# Antibody recognition of a ClpS core domain

The target, an adaptor protein ClpS core domain-containing protein from Verrucomicrobiae: MWEVLLHNDDHNEMEYVLMSIMKVFSHPAQLACKIMVEAHQRGSAVAEVEGRSEAEKHCEQLRALGLSSSTRKI

The starting antibody Fv: VH: EVQLQQSGAELVRPGASVKLSCTASGFIITNYYIHWVKQRPEQGLEWIGRINPKNGETRYAPKFQDKATITADTSSNTAYLQLSSLTSEDTAVYYCTRYEQKMGKISAYWGQGTTLTVSS VL: DIQMTQTTSSLSASLGDRVTISCRASQDVVNLLNWYQQKPDGTVKLLIYYANNLQSGVPSRFSGSGSGTDYSLTISNLEQEDIATYFCQQSMLFPFTFGGGTKVEIK

Folding the sequences together gives this model.
């Protein structure tokens, strides 16, 4: 299993980040908010835990949207 | 220095309309959302809505959707709040604010407020 | 809409006191909570964002804490210039909503 990490940044509007998380992972708004705030407060947050190929795909989708993201093996 | 200069106090009669202004200095409004907030002594602060002056897109709180119209004039660096069909419930102080909510940082700058009195 | 409640509408304290102002949300706002200061002349400024982040230029005697539905603003050493009304505001969902305010006076 692999984690998709979202990293904090100072440039993206909060609403854009929220909509991006919801679009990529189909998360409800409150969960997307929690991920974003955790990324701000801790420097990064786990956006999803999934198989390697899905995690790499979603990480690239976040990066294509201009967000800072990486994957990490559990 | 970032400033928002609001228009002066208004005394108007019920049923009329009024247009309040908010002129920015120290920044260009097309780069920022401008929000409007209503303050009454007993009811506190209420968010009315916001505009993206770059493209004119607006968002309103449901209770103000048929009351308020927010516009902007980029050539004068000014945002406006128009209130229609005025009643005594519209008597309040109205603030404009440049509010940014970025993932890593929030900033807010408020105008000085405009007092609107609706009196028969 | 998310309701924000500040149960204390006013308080009196002495210079140098530690003052704590409470704010409760009707649902989890996930630390998307601002604190504002409104001076008697009507001037408003942002003090705290994301529940506990101090805005640039705000004195370090101000701090924020809390999570979930319960938040507070603390002034560790009350000064004359801190006479004001303090509002919490959630920024998680539109419409943004504010607490009713807590007026701080010096006795």
């Amino acid at each position: 299993m692999w984690e998709v990490l979202l990293h904090n940044d100072d440039h993206n509007e909060m609403e854009y980040v929220l909509m991006s998380i919801m679009k990529v992972f189909s998360h409800p708004a409150q969960l997307a908010c929690k991920i974003m705030v955790e990324a701000h407060q801790r420097g990064s947050a786990v956006a999803e835990v999934e198989g390697r190929s899905e995690a790499e795909k979603h990480c690239e989708q976040l990066r294509a949207l201009g967000l800072s993201s990486s994957t990490r093996k559990i | 220095e970032v400033q928002l200069q609001q228009s002066g106090a208004e005394l108007v009669r019920p049923g009329a309309s009024v247009k309040l202004s908010c002129t920015a200095s120290g920044f260009i409004i097309t780069n920022y959302y401008i929000h409007w907030v209503k303050q009454r002594p007993e009811q506190g602060l209420e968010w009315i809505g916001r505009i993206n002056p770059k493209n004119g897109e607006t968002r309103y709180a449901p209770k103000f959707q048929d009351k308020a119209t927010i516009t902007a004039d980029t050539s004068s660096n000014t945002a406006y709040l128009q209130l229609s069909s005025l009643t005594s419930e519209d008597t309040a102080v109205y603030y404009c604010t440049r509010y940014e909510q970025k993932m890593g940082k929030i900033s807010a700058y408020w105008g000085q407020g405009t007092t609107l009195t609706v009196s028969s | 809409d998310i309701q924000m409640t500040q149960t204390t509408s006013s308080l009196s304290a002495s210079l140098g006191d530690r003052v704590t102002i409470s704010c409760r949300a009707s649902q989890d706002v996930v630390n998307l909570l601002n604190w504002y200061q409104q001076k008697p002349d009507g001037t408003v400024k942002l003090l705290i964002y994301y529940a506990n982040n101090l805005q640039s230029g705000v004195p370090s005697r101000f701090s924020g804490s809390g999570s979930g539905t319960d938040y507070s603003l603390t002034i560790s050493n009350l000064e004359q210039e801190d006479i004001a009304t303090y509002f919490c505001q959630q920024s998680m969902l539109f419409p943004f909503t504010f607490g009713g305010g807590t007026k701080v006076e010096i006795k």

## The site

The site combines a largely acidic loop, N8 to E13, with helical residues that include M14, E15, L18, A29, Q30, C33, K34, M36, V37 and H40. Binder residues are marked HC (heavy chain) or LC (light chain), and unmarked residues belong to the target. Numbering runs sequentially along each chain, not by an antibody scheme. All structures and outcomes here are computed predictions, unverified by experiment.

Each mutant is compared with the baseline, the best design up to that point.

## CDR-H3 and its neighbouring loops

HC M103I with LC S91P is predicted to be deleterious. In the baseline, HC M103 lies against L6, N8, V17 and M36, while LC S91 only grazes M14. The mutant cannot be placed reliably on the target, so its contacts offer no explanation. Proline may distort CDR-L3, but the changes cannot be separated.

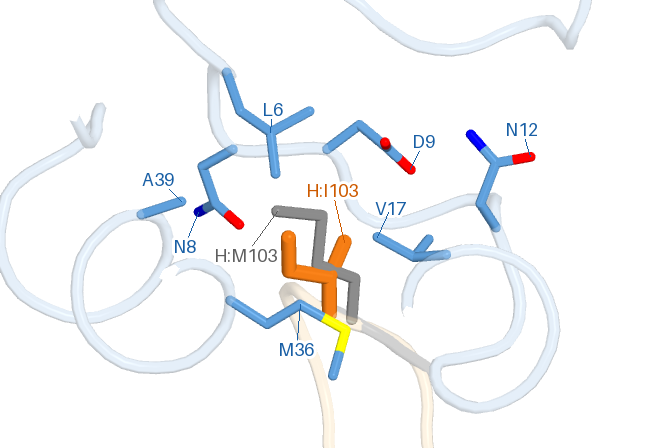
HC M103I, with the old side chain in gray, the new one in orange and target residues, including L6, N8, V17 and M36, in blue. Throughout, dashed lines are the polar contacts of just the one model drawn; the text counts only contacts that most of the models share.

Combining HC G104L and LC L32P is predicted to be strongly deleterious. HC G104 makes a backbone hydrogen bond with D9, and LC L32 covers the hydrophobic M14 and V37. No dependable complex emerges for the mutant. Leucine may crowd the target loop, while proline may sacrifice both nonpolar contact and the shape of CDR-L1.

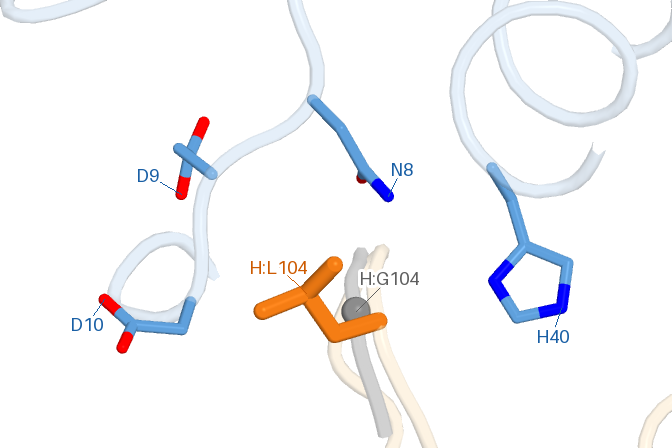
HC G104L beside target N8, D9, D10 and H40.

A strongly deleterious effect is also predicted for HC R50Y with HC K102H. HC R50 forms a salt bridge with E15, and HC K102 pairs with E13 and hydrogen-bonds to the H11 backbone. The new arrangement is uncertain, but removing positive charge opposite these glutamates is a plausible cause.

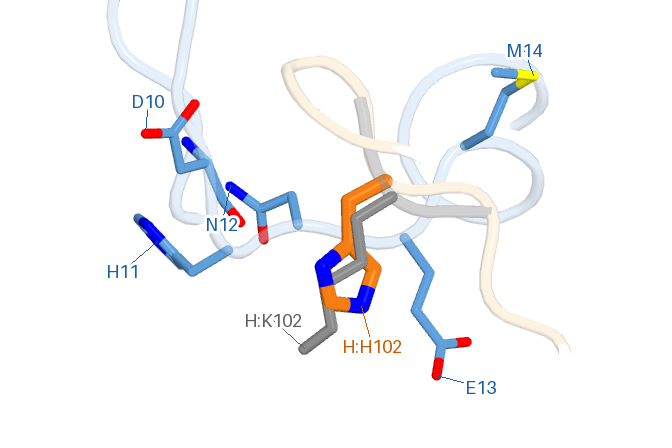
HC K102H beside the target stretch from D10 to M14.

The mutant carrying HC G104L and LC S91L is predicted to be deleterious. Bulkier residues replace the glycine bonded to D9 and the serine near M14, and the binder's position becomes unclear. Both mutants with HC L104 fare poorly, which suggests limited room there, although neither isolates that change.

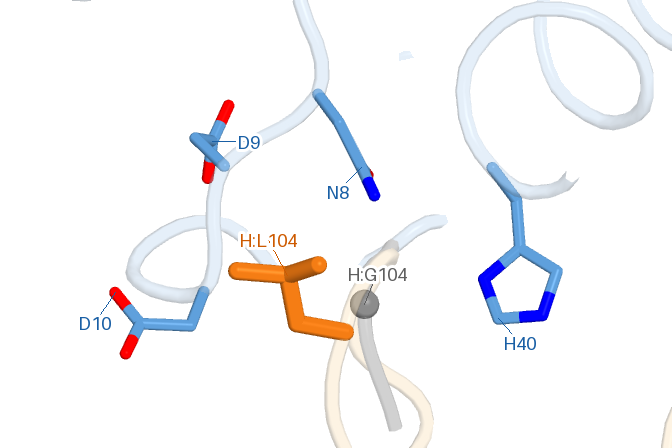
HC G104L near target residues N8 to D10 and H40.

## The centre of CDR-H3

HC Q101N with HC M103I is predicted to be strongly beneficial, and this mutant becomes the baseline. HC N101 keeps the glutamine's backbone hydrogen bond with M14, adds a bond from its backbone to E13, and hydrogen-bonds to E15. HC I103 gives up the methionine's contacts around L6 and V17 and rests against M14, V37 and H40.

The binder shifts as well. HC Y33 and HC R50 now engage E13, and LC Q27 bonds to Q30, while HC K102 loses its H11 hydrogen bond and E13 salt bridge and HC G104 releases D9. The shorter side chains may allow a better fit against the helices. Neither change earns the credit alone, and the earlier result with HC M103I suggests that its partner matters.

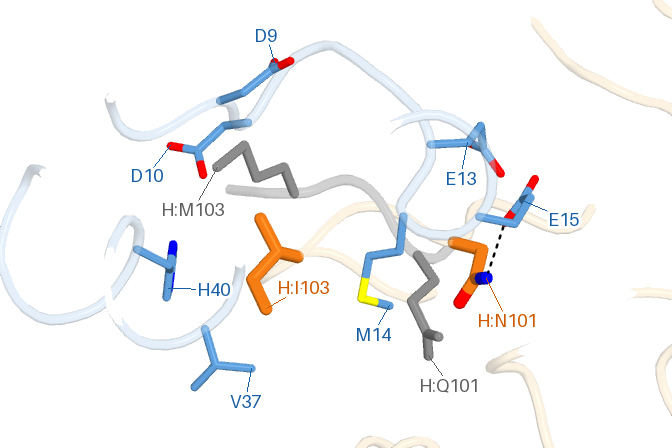
HC Q101N and HC M103I with target E13, M14, E15, V37 and H40.

For HC N101H with HC G104H, the prediction is strongly deleterious. HC H101 retains the hydrogen bonds to E13, M14 and E15, and HC H104 reaches D10. Elsewhere, LC M92 gains contact with C33, but HC K102 withdraws from E13 and HC I106 from M14. These exchanges do not clearly explain so large a penalty; the rings may strain the loop.

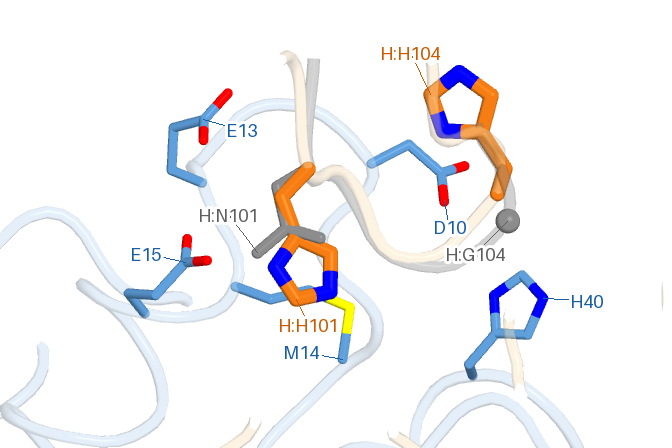
HC N101H and HC G104H with target D10, E13, M14, E15 and H40.

Together, HC K102Y and HC I103K are predicted to be strongly deleterious. In the baseline, HC K102 lies along H11 and E13, and HC I103 occupies a largely nonpolar patch. The mutant has no trustworthy placement. It probably suffers from losing charge beside the acidic loop, burying charge near M14 and V37, or both.

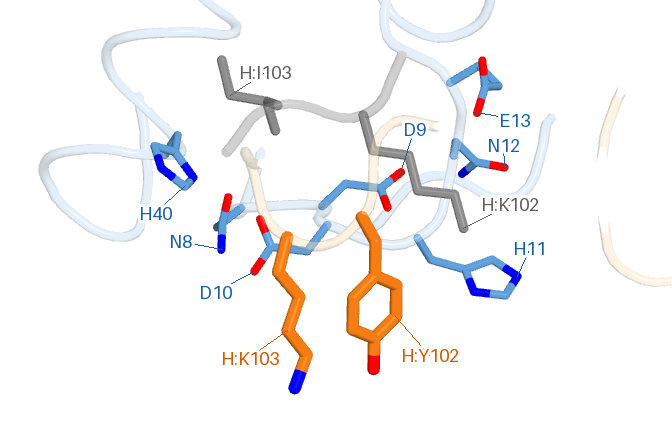
HC K102Y and HC I103K laid onto the baseline pose, near target N8 to E13 and H40.

## Around target E13, M14 and E15

HC E100V with HC I106T is predicted to be neutral, so the baseline stays. Glutamate and valine at HC 100 both merely brush E13. Threonine at HC 106 makes less contact with M14 than isoleucine does, while HC K102 regains its hydrogen bond to the H11 backbone. Neither replaced side chain appears essential.

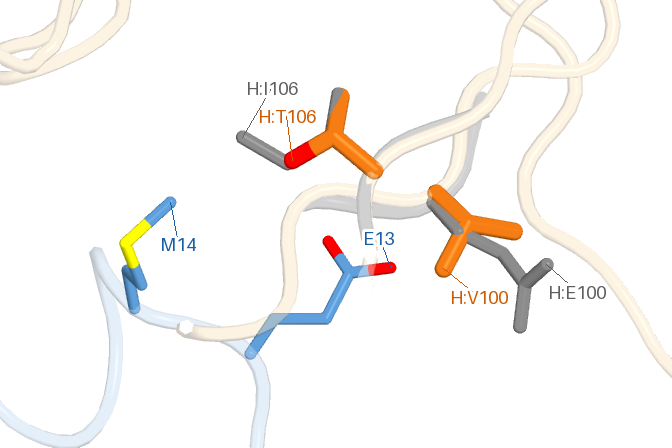
HC E100V and HC I106T beside target E13 and M14.

Pairing HC E100R with LC F96H is predicted to be strongly deleterious. Despite its complementary charge, HC R100 remains marginal to E13, and LC H96 loses the phenylalanine's slight contact with E15. The salt bridge from HC R50 to E13 and the hydrogen bond from HC N101 to E15 also disappear. The phenylalanine may support neighbouring loops, or the added arginine may disturb them.

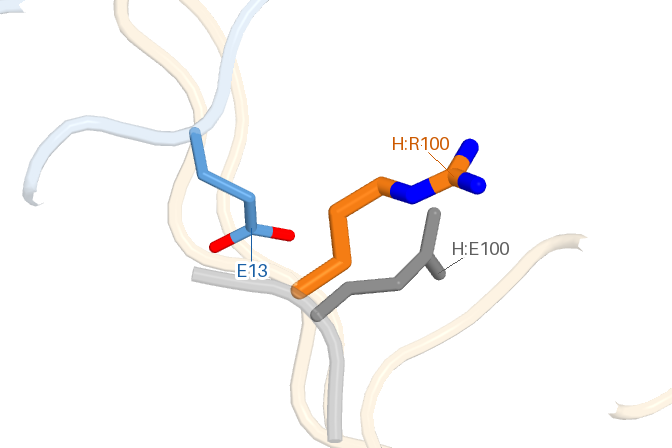
HC E100R beside target E13.

HC R50E with LC L32T gives a mutant predicted to be strongly deleterious. In the baseline, HC R50 bridges E13 and E15, and LC L32 sits against M14 and C33. The new contacts cannot be assigned with confidence, but glutamate would be expected to repel the acidic pair, and threonine offers less hydrophobic surface.

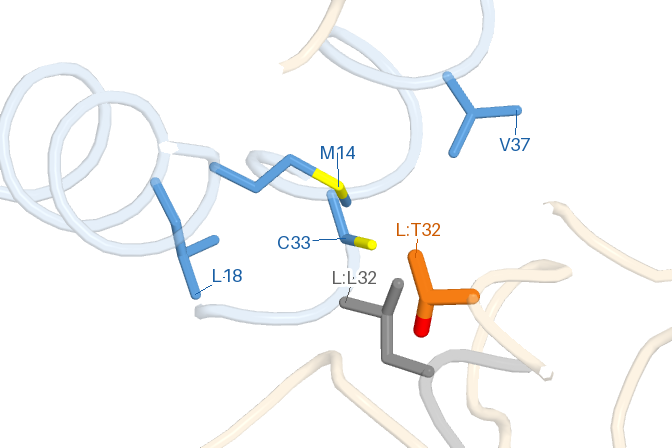
LC L32T with target M14, L18, C33 and V37.

## HC 103 and the light-chain loops

The reversion HC I103M, made with LC F96L, is predicted to be strongly deleterious. Methionine returns toward N8, V17 and M36, and HC G104 again bonds with D9. LC L96 has no stable target contact, and HC N101 loses its bonds to E13 and E15. CDR-H3 seems to slip back toward its starting arrangement, though either change could carry the penalty.

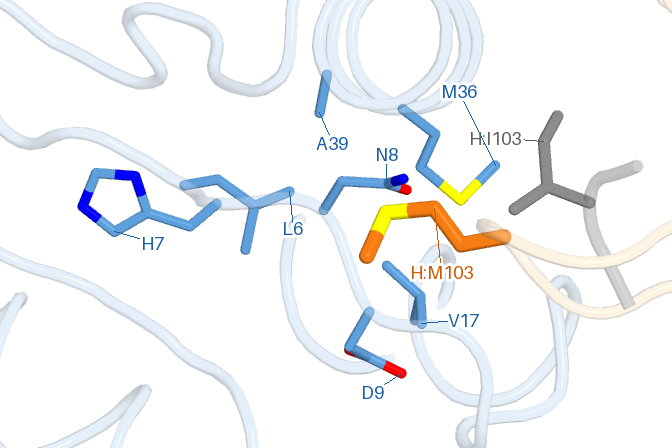
HC I103M among target residues including N8, D9, V17 and M36.

A strongly deleterious outcome is predicted for LC D28R with LC F96S. LC R28 still touches Q30 but lacks the backbone hydrogen bond made by the aspartate, and LC Q27 also loses its bond there. LC S96 does not reach E15, and the bond from HC N101 to E15 breaks. Arginine may be unwelcome near K34, and serine may leave a cavity between the antibody chains.

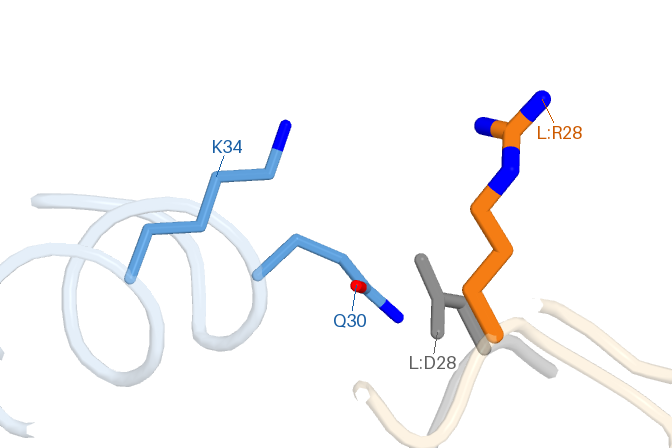
LC D28R beside target Q30 and K34.

HC I103M with LC F96Y is likewise predicted to be strongly deleterious. Methionine again moves toward N8, D9 and M36, and HC N101 loses its bonds to E13 and E15. Tyrosine preserves the aromatic ring but not the slight contact with E15. Every mutant replacing LC F96 fares badly, suggesting a structural role, although each carries another change.

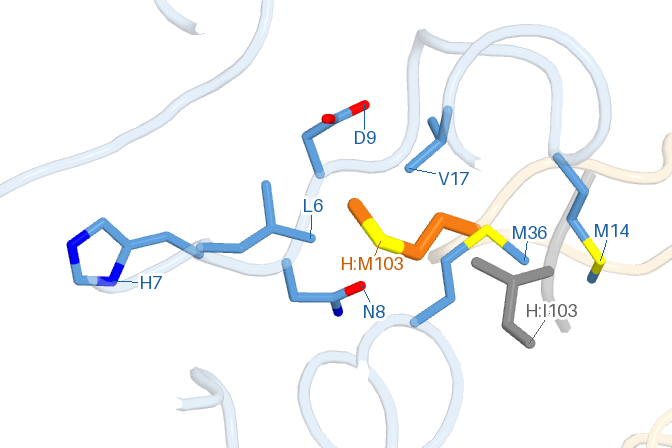
HC I103M among target residues including N8, D9, M14 and M36.

LC V30N with LC F94P is predicted to be beneficial, and both changes are carried forward. Where valine simply leans on Q30 and C33, LC N30 hydrogen-bonds to Q30 and K34 while still touching C33. LC P94 keeps the phenylalanine's contact with E15. Salt bridges form from HC R59 to E15 and from LC D28 to K34.

These gains apparently outweigh the lost links from HC R50 to E13, HC N101 to E15 and HC I106 to M14. Losing the HC N101 bond to E15 is therefore unlikely to explain the earlier penalties by itself. An amide suits this polar edge of the helix, but its contribution cannot be separated from the proline's.

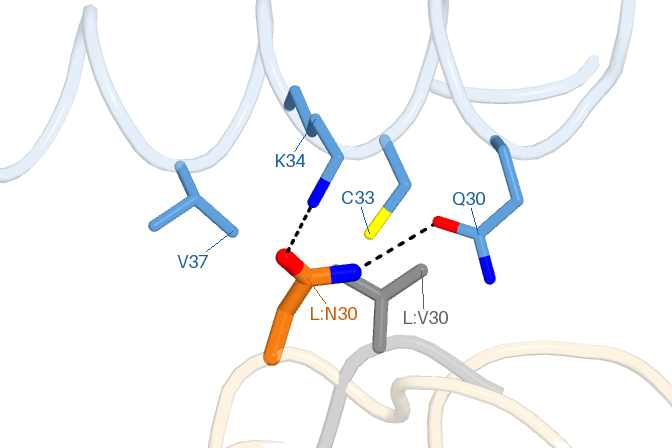
LC V30N with target Q30, C33, K34 and V37.

For HC E100V with LC N31L, the predicted effect is neutral, and neither change is kept. HC 100 stays peripheral to E13, and LC L31 just reaches Q41, where asparagine has no stable contact. HC K102 recovers its bond to the H11 backbone without evident benefit. Both changed positions seem to contribute little directly.

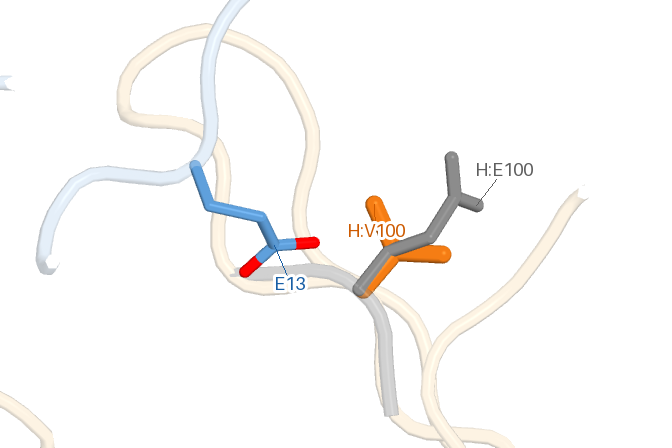
HC E100V beside target E13.

## The interface as a whole

The best design carries HC Q101N, HC M103I, LC V30N and LC F94P, a combination predicted to be strongly beneficial relative to the start.

Its sequence: VH: EVQLQQSGAELVRPGASVKLSCTASGFIITNYYIHWVKQRPEQGLEWIGRINPKNGETRYAPKFQDKATITADTSSNTAYLQLSSLTSEDTAVYYCTRYENKIGKISAYWGQGTTLTVSS VL: DIQMTQTTSSLSASLGDRVTISCRASQDVNNLLNWYQQKPDGTVKLLIYYANNLQSGVPSRFSGSGSGTDYSLTISNLEQEDIATYFCQQSMLPPFTFGGGTKVEIK

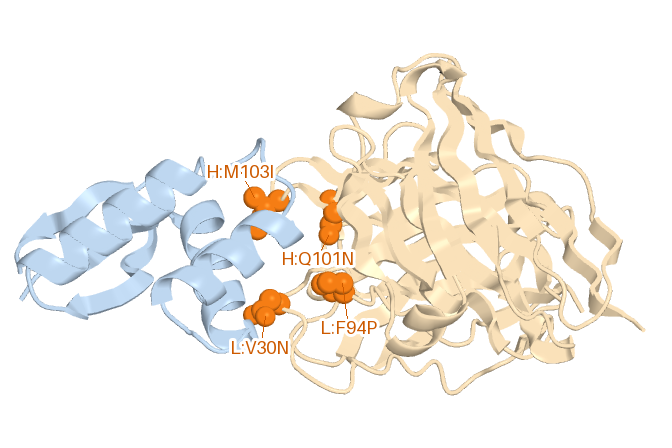
The final complex, with the target in pale blue, the binder in pale orange and side chains that differ from the start as orange spheres.

The predictions favor a compact CDR-H3 centred on M14, with asparagine at HC 101 bonding through its backbone to E13 and M14, and isoleucine at HC 103 against M14 and H40. Nonpolar LC L32, LC M92 and LC L93 cover M14, C33, L18 and A29.

Around this core, they favor complementary charge and hydrogen bonding. HC R50 and HC R59 pair with E15, which LC P94 also touches, and HC K102 and HC Y33 lie against E13. LC Q27, LC D28 and LC N30 supply amides and an acid for Q30 and K34.

Because changes come in pairs, the cautions are inferences. The predictions disfavor removing positive charge at HC 50 or HC 102, placing methionine or lysine at HC 103, enlarging HC G104, putting proline or a polar residue at LC 32, and replacing LC S91 or LC F96.